Minibinder edits against a DUF2442 domain-containing protein

The target is a DUF2442 domain-containing protein from Eubacteriales.

Target sequence: MYIIDGIAYASQKMQETFVTAVKPLDDMMMIVTFGSGEKRLYDASQLLDFPAFQPLKDETVFMNAKVEYGVVTWADGEIDIAPETMYENSYEYQ

Starting binder: NNVTSYEVYRFEDYIRILFRLRGKEYSAFIARDGDDYIARLWELIKGIEVPAAKPVTIAEEYVENIANGNYTEDDVDRLLDILADAILQ

Folding the sequences together gives this model.
Amino acid sequence: MYIIDGIAYASQKMQETFVTAVKPLDDMMMIVTFGSGEKRLYDASQLLDFPAFQPLKDETVFMNAKVEYGVVTWADGEIDIAPETMYENSYEYQ
Amino acid sequence: NNVTSYEVYRFEDYIRILFRLRGKEYSAFIARDGDDYIARLWELIKGIEVPAAKPVTIAEEYVENIANGNYTEDDVDRLLDILADAILQ
Repeated sequence: MYIIDGIAYASQKMQETFVTAVKPLDDMMMIVTFGSGEKRLYDASQLLDFPAFQPLKDETVFMNAKVEYGVVTWADGEIDIAPETMYENSYEYQ
Repeated sequence: NNVTSYEVYRFEDYIRILFRLRGKEYSAFIARDGDDYIARLWELIKGIEVPAAKPVTIAEEYVENIANGNYTEDDVDRLLDILADAILQ
């Protein structure tokens, strides 16, 4: 890992993280499909520590996740999560 | 604008820009929407990218040189002006 201008980078190239599909599951889990075809399992409950994501406590809001131009959104695009955040904080899925 | 540093990453379907503004670190994800681009903006806080502004519709003329890989510092500065204004609202 190395840091440039206060931003931490992996020792490898910056990963492409354009999202192509998302499937919300129980317990605030999500299956996220990236542009490579890779699927990862993301635990969205960790977002609840941040005020911007508090509306996701409402299951109806959470389950209505969409993909808008490579980015996962909720609440008709009013809440968005960076694809890089999802990729870096997810688990292998299949 | 008050951007003190930036790095541009071009991918097939989007552009990512990392930049520092008034001592804080931000990321932008910029993807095409028809004839325009949509930029989404986050502040990096404790390893999480937290929403920093509402999405910004950006006219193609501000992005296309960067997307094509044939751009200057002036092209990036013009785009960063728009992104910074959205954050500093």

All structures and binding changes here are computed predictions, not measurements.

The first candidate, D13R/R16K, is predicted to be advantageous and becomes the working design. The binder's loop residue Asp13 lies against the target's Phe18, close to the like charge of target Glu16. Arg13 keeps the Phe18 contact without that repulsion, although binder Glu12 now sits near Glu16. On the second strand, Lys16 preserves the old arginine's salt bridge to target Glu84, which also gains a hydrogen bond from binder Tyr14. Removing an acid from beside an acid plausibly helps, but the two edits cannot be credited separately.

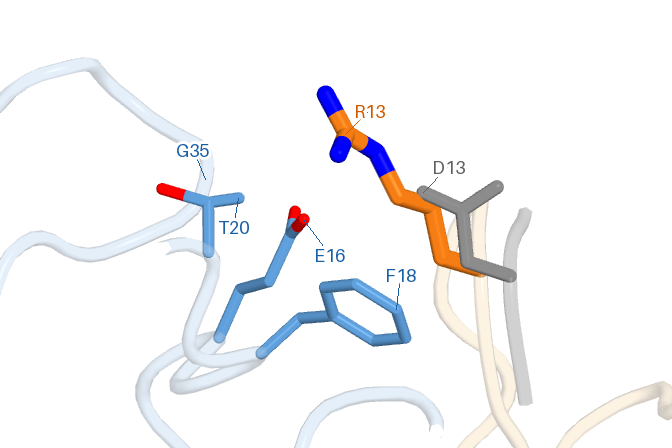
D13R beside target Glu16, Phe18, Thr20 and Gly35, with the old side chain gray, the new one orange and target residues blue. Only one of the repeated predictions is pictured each time, with dashes for its possible hydrogen bonds; the text goes by what most predictions agree on, which may be fewer bonds.

With F11K/Y14M, predicted affinity decreases sharply. The binder's Phe11 rests against target Met14, Gln15 and Glu16, whereas lysine only grazes the latter two. Binder Tyr14 covers target Glu16 and Phe18 and hydrogen-bonds to Thr17 and Glu84. Methionine, with no hydroxyl, retains only the Phe18 contact, and the binder shifts position. The aromatic pair probably anchors this loop.

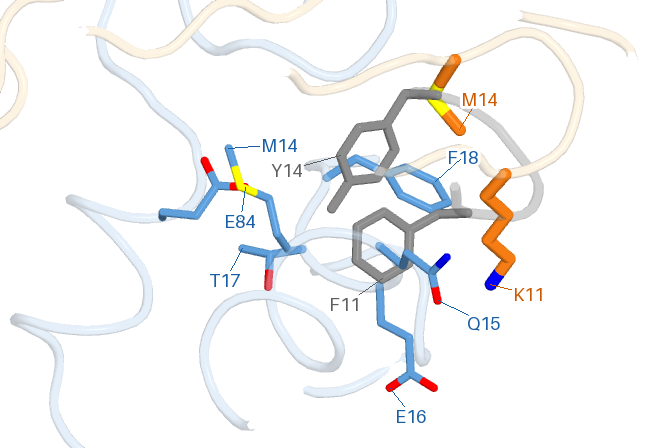
Y14M and F11K with target Met14, Gln15, Glu16, Thr17, Phe18 and Glu84.

R13Y/P51A is strongly disfavored by the calculation. Tyrosine in the binder's loop still meets target Phe18, as arginine does. On the fifth strand, however, Pro51 fits against the target's helical Ala52 and Phe53, and alanine makes no lasting contact. The binder moves, separating its Ile45 from target Phe50 and breaking hydrogen bonds from its Tyr14 and Trp42. Losing the proline's nonpolar ring is a reasonable explanation, though losing the charge at 13 may contribute.

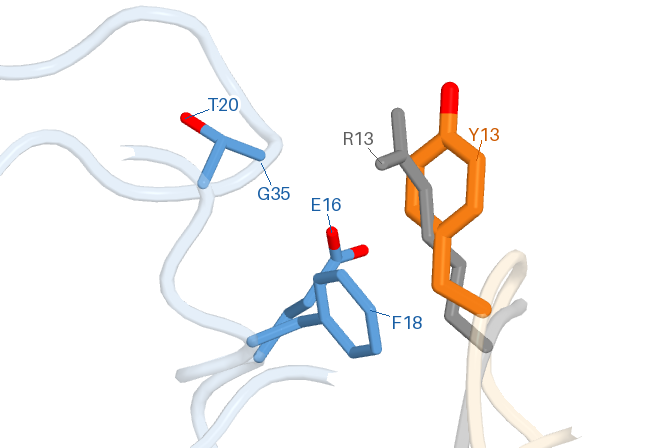
R13Y with target Glu16, Phe18, Thr20 and Gly35.

S5E/Y9F, on the binder's first strand, is predicted to be tolerated, with no clear gain, and is not kept. Position 5 stays off the target with either residue. Phe9 lies against target Met14 just as the tyrosine does, suggesting that the hydroxyl is dispensable.

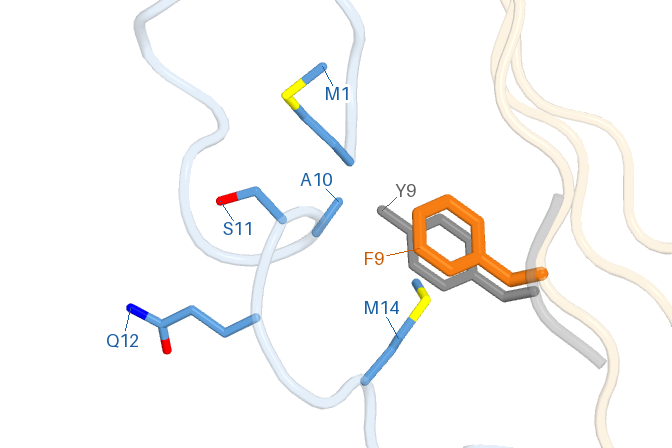
Y9F with target Met1, Ala10, Ser11, Gln12 and Met14.

F29V/R40K is predicted to destabilize the complex substantially. Phe29, on the binder's third strand, fills a mostly nonpolar patch formed by target Phe18, Gly70, Val71 and Pro83. Valine is short and only skims Val71, Pro83 and Glu84. On the fourth strand, Arg40 forms salt bridges with target Glu68 and Asp80, while lysine keeps the Asp80 bridge and the contact with Val71. Both edits thin the interface, and the underfilled patch may be the greater cost.

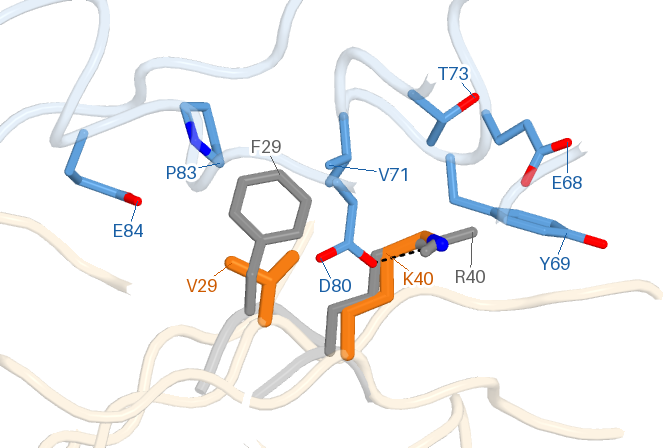
R40K and F29V with target Glu68, Tyr69, Val71, Asp80 and Pro83.

A31V/V56I ranks higher and is carried forward. The binder's third-strand Ala31 hardly reaches target Phe18 and Tyr69, but valine's extra methyl groups settle against both rings. Position 56, on the sixth strand, has no steady contact before or after. Better nonpolar filling at 31 is the likely benefit, even though binder Tyr14 and Lys16 loosen their hold on target Glu84. An indirect effect of Ile56 remains possible.

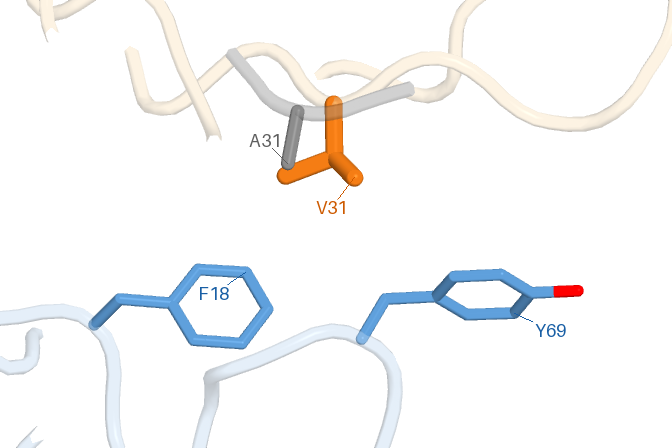
A31V with target Phe18 and Tyr69.

G23D/K46N leaves predicted affinity essentially unchanged and is set aside. Both positions are in binder loops that do not engage the target, which probably explains why altering their charge matters so little.

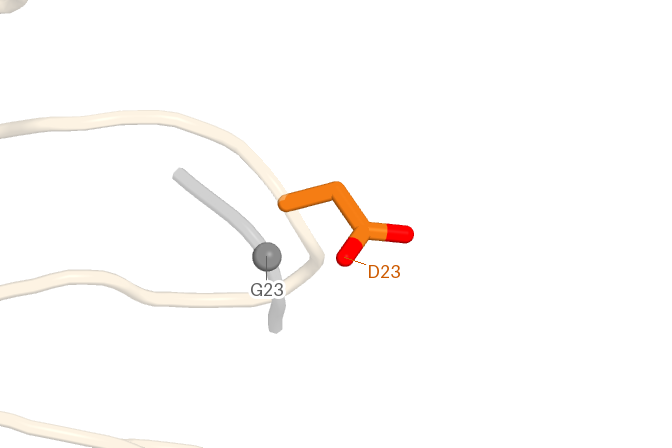
G23D, with no target residue close enough to be drawn.

For F29L/L44F, predicted affinity increases, making this the working design. The binder's Leu29 keeps the phenylalanine's contacts with target Val71 and Pro83 but gives up Phe18, as does binder Val31. Position 44, on the fourth strand, stays clear of the target. The gains appear elsewhere: binder Glu12 and Arg13 form backbone hydrogen bonds with target Glu16, and Arg13 lies against it. Leucine seems long enough to serve the patch where valine falls short, and one or both edits may let the loop seat more closely.

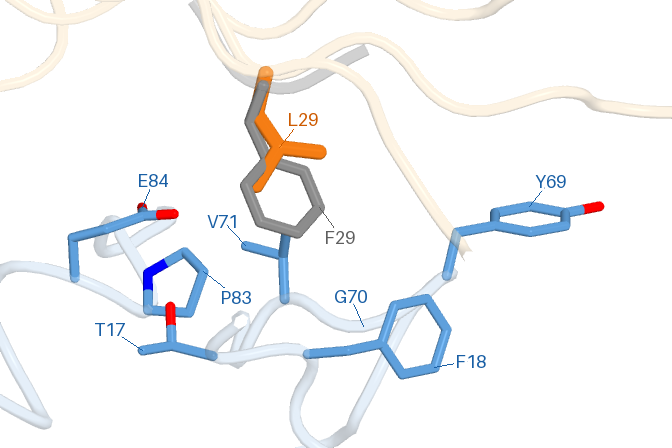
F29L with target Phe18, Tyr69, Gly70, Val71 and Pro83.

F11Y/E49K is predicted to be highly damaging. The binder's Tyr11 retains target Met14 and Glu16 but loses Gln15, and the neighboring Tyr14 loses its hydrogen bond to target Glu84. On the fifth strand, binder Glu49 touches target Ala82 and hydrogen-bonds to Thr85 through both side chain and backbone, despite the nearby negative Glu84. Lysine turns that repulsion into a salt bridge but forfeits the Thr85 bonds. Those bonds may be worth more than the charge match, although the disturbed loop could also be responsible.

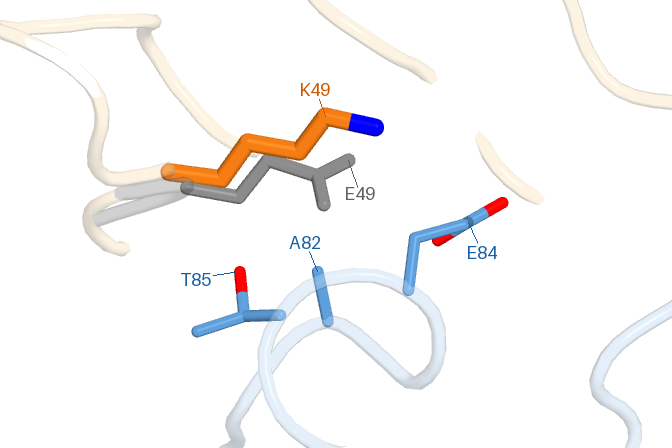
E49K with target Ala82, Glu84 and Thr85.

K16E/R40G ranks far lower. The binder's Glu16 finds a salt bridge with target Lys13, but it faces target Glu84 with a like charge where lysine was attracted. Glycine at 40 removes the bridges to target Glu68 and Asp80 along with the Val71 contact. The binder shifts, and its loop loses hydrogen bonds. Stripping positive groups from opposite these acids is the probable cause.

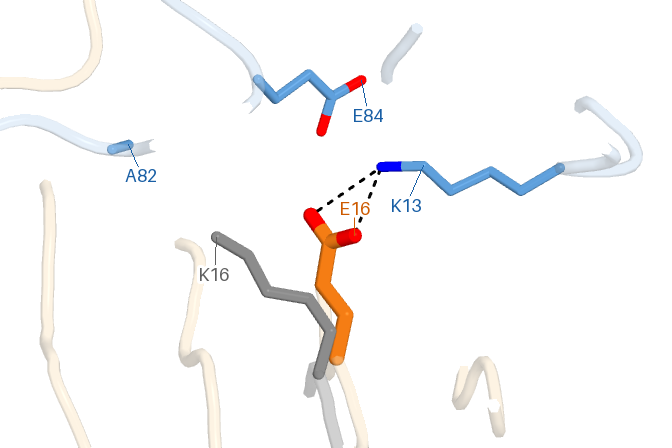
K16E with target Lys13, Ala82 and Glu84.

The calculation neither favors nor disfavors R20Y/I45Q, so the working design stands. Binder position 20, on the second strand, makes no steady contact either way. On the fourth strand, Gln45 leans against target Phe50 as isoleucine does, presumably through its methylene groups, so this contact seems not to need a wholly nonpolar residue.

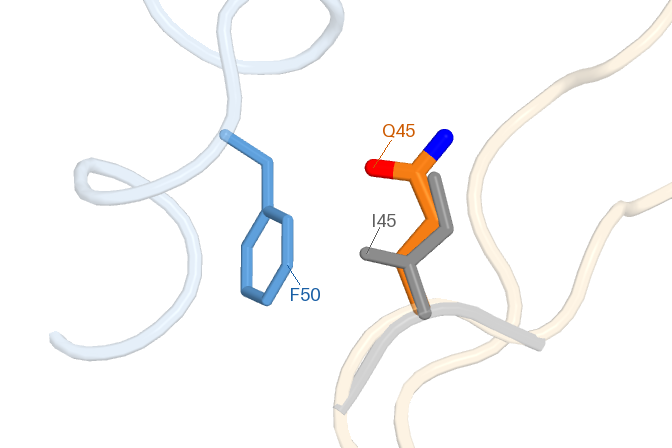
I45Q with target Phe50.

K16R/F44L, which restores two starting residues, is predicted to destabilize the complex markedly. The binder's Arg16 makes the same salt bridge to target Glu84 as lysine, and position 44 still does not touch the target. These direct contacts do not explain the drop. Nearby, binder Arg13 loses its backbone hydrogen bond to target Glu16, Tyr14 no longer rests against target Thr17, and binder Glu12 comes near Glu16's like charge. Lys16, Phe44 or both may therefore support the loop indirectly.

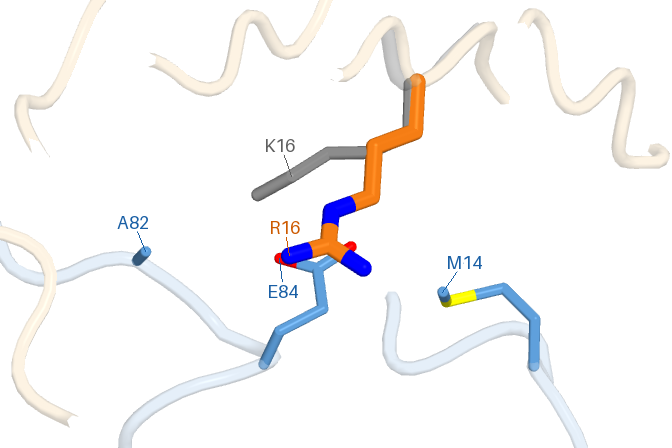
K16R with target Met14, Ala82 and Glu84.

With G47M/V50D, predicted affinity falls steeply. Methionine replaces a binder loop glycine that has no contacts, and it only brushes target Thr85 and Asn89. The binder's fifth-strand Val50 sits against the target's Phe50, a contact that aspartate abandons. The binder shifts, and its Glu12 and Arg13 lose their backbone bonds to target Glu16. A carboxylate is a poor partner for a nonpolar ring, and replacing the flexible glycine may also strain the turn.

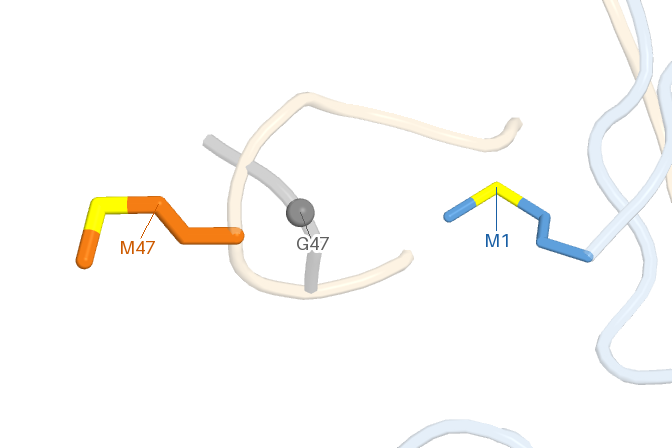
G47M with target Met1.

R32H/I38V is predicted to be tolerated but brings no improvement and is not adopted. Position 32, on the binder's third strand, only grazes target Tyr69 with either residue. On the fourth strand, shortening Ile38 to valine removes its Tyr69 contact, while binder Asp33 now hydrogen-bonds to that tyrosine through the backbone. This edge of the interface appears forgiving.

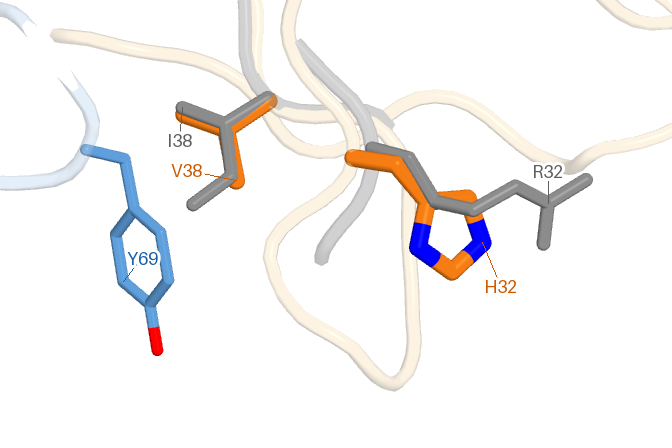
R32H and I38V with target Tyr69.

L29I/E49P is heavily disfavored by the calculation. No reliable bound arrangement emerges, so the new contacts cannot be read. The binder's Leu29 had met target Val71 and Pro83, and its Glu49 had bonded to target Thr85. Proline has neither a backbone NH nor a polar side chain and tends to disrupt strands, making it the likelier culprit. Isoleucine, branched near the backbone like valine, may also fit poorly at 29.

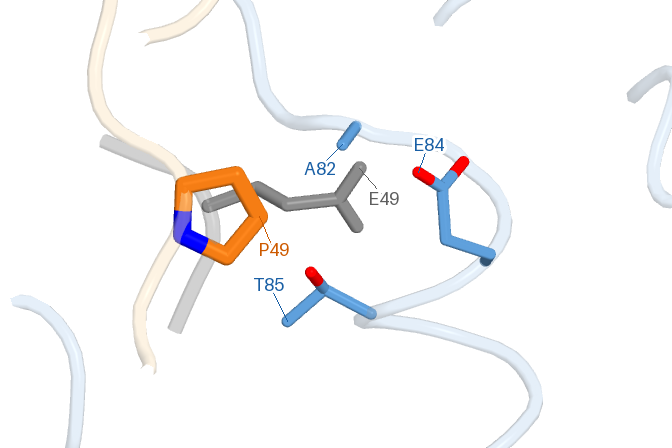
E49P with target Ala82, Glu84 and Thr85.

Y9H/R40H ranks about level with the working design and is not kept. The binder's His9 preserves the ring contact with target Met14. His40 gives up the salt bridges to target Glu68 and Asp80, yet touches Val71 and hydrogen-bonds to Asp80, while binder Trp42 loses a hydrogen bond to that aspartate. The Glu68 bridge thus seems dispensable, which points toward Val29 as the main problem in F29V/R40K.

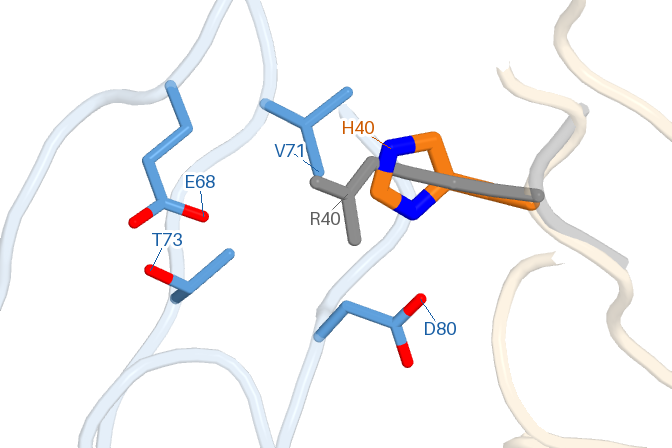
R40H with target Glu68, Val71, Thr73 and Asp80.

The best design overall carries D13R/R16K/F29L/A31V/L44F/V56I. It ranks far higher than the start, and its interface is predicted with confidence.

Final binder: NNVTSYEVYRFERYIKILFRLRGKEYSALIVRDGDDYIARLWEFIKGIEVPAAKPITIAEEYVENIANGNYTEDDVDRLLDILADAILQ

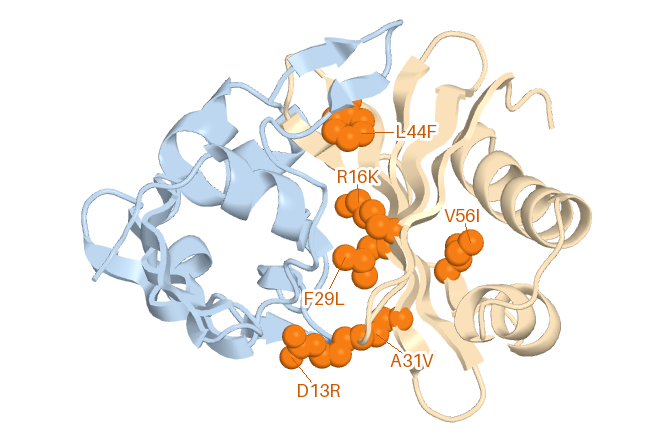
The final complex, with the target pale blue, the binder pale orange and side chains that differ from the start as orange spheres.

The predictions favor a binder loop fitted closely to the target's Met14 to Phe18 stretch, with aromatic Phe11 and Tyr14, and with Arg13, which forms a salt bridge to target Glu16 in the final model. They also favor Lys16 opposite target Glu84, and Arg40 or His40 as a polar partner for target Asp80. Nonpolar binder residues carry much of the rest: Leu29 against target Val71 and Pro83, Val31 against Tyr69, and Val50 and Pro51 against the target's Phe50, Ala52 and Phe53. The binder's Trp42, never edited, spans target Val71 and Asp80 to Ala82, and its Glu49 supplies hydrogen bonds to target Thr85. Binder Phe44 is worth retaining despite having no direct contact, while positions 9, 32, 38 and 45 appear to allow some variation.

The calculation disfavors candidates with acids at binder positions 13, 16 or 50, valine or isoleucine at 29, or side chains cut back to glycine at 40 or alanine at 51. The same holds for those that replace the loop aromatics or give up the Thr85 hydrogen bonds, even for a new salt bridge. Because every edit comes paired with another, these preferences for individual positions remain inferences.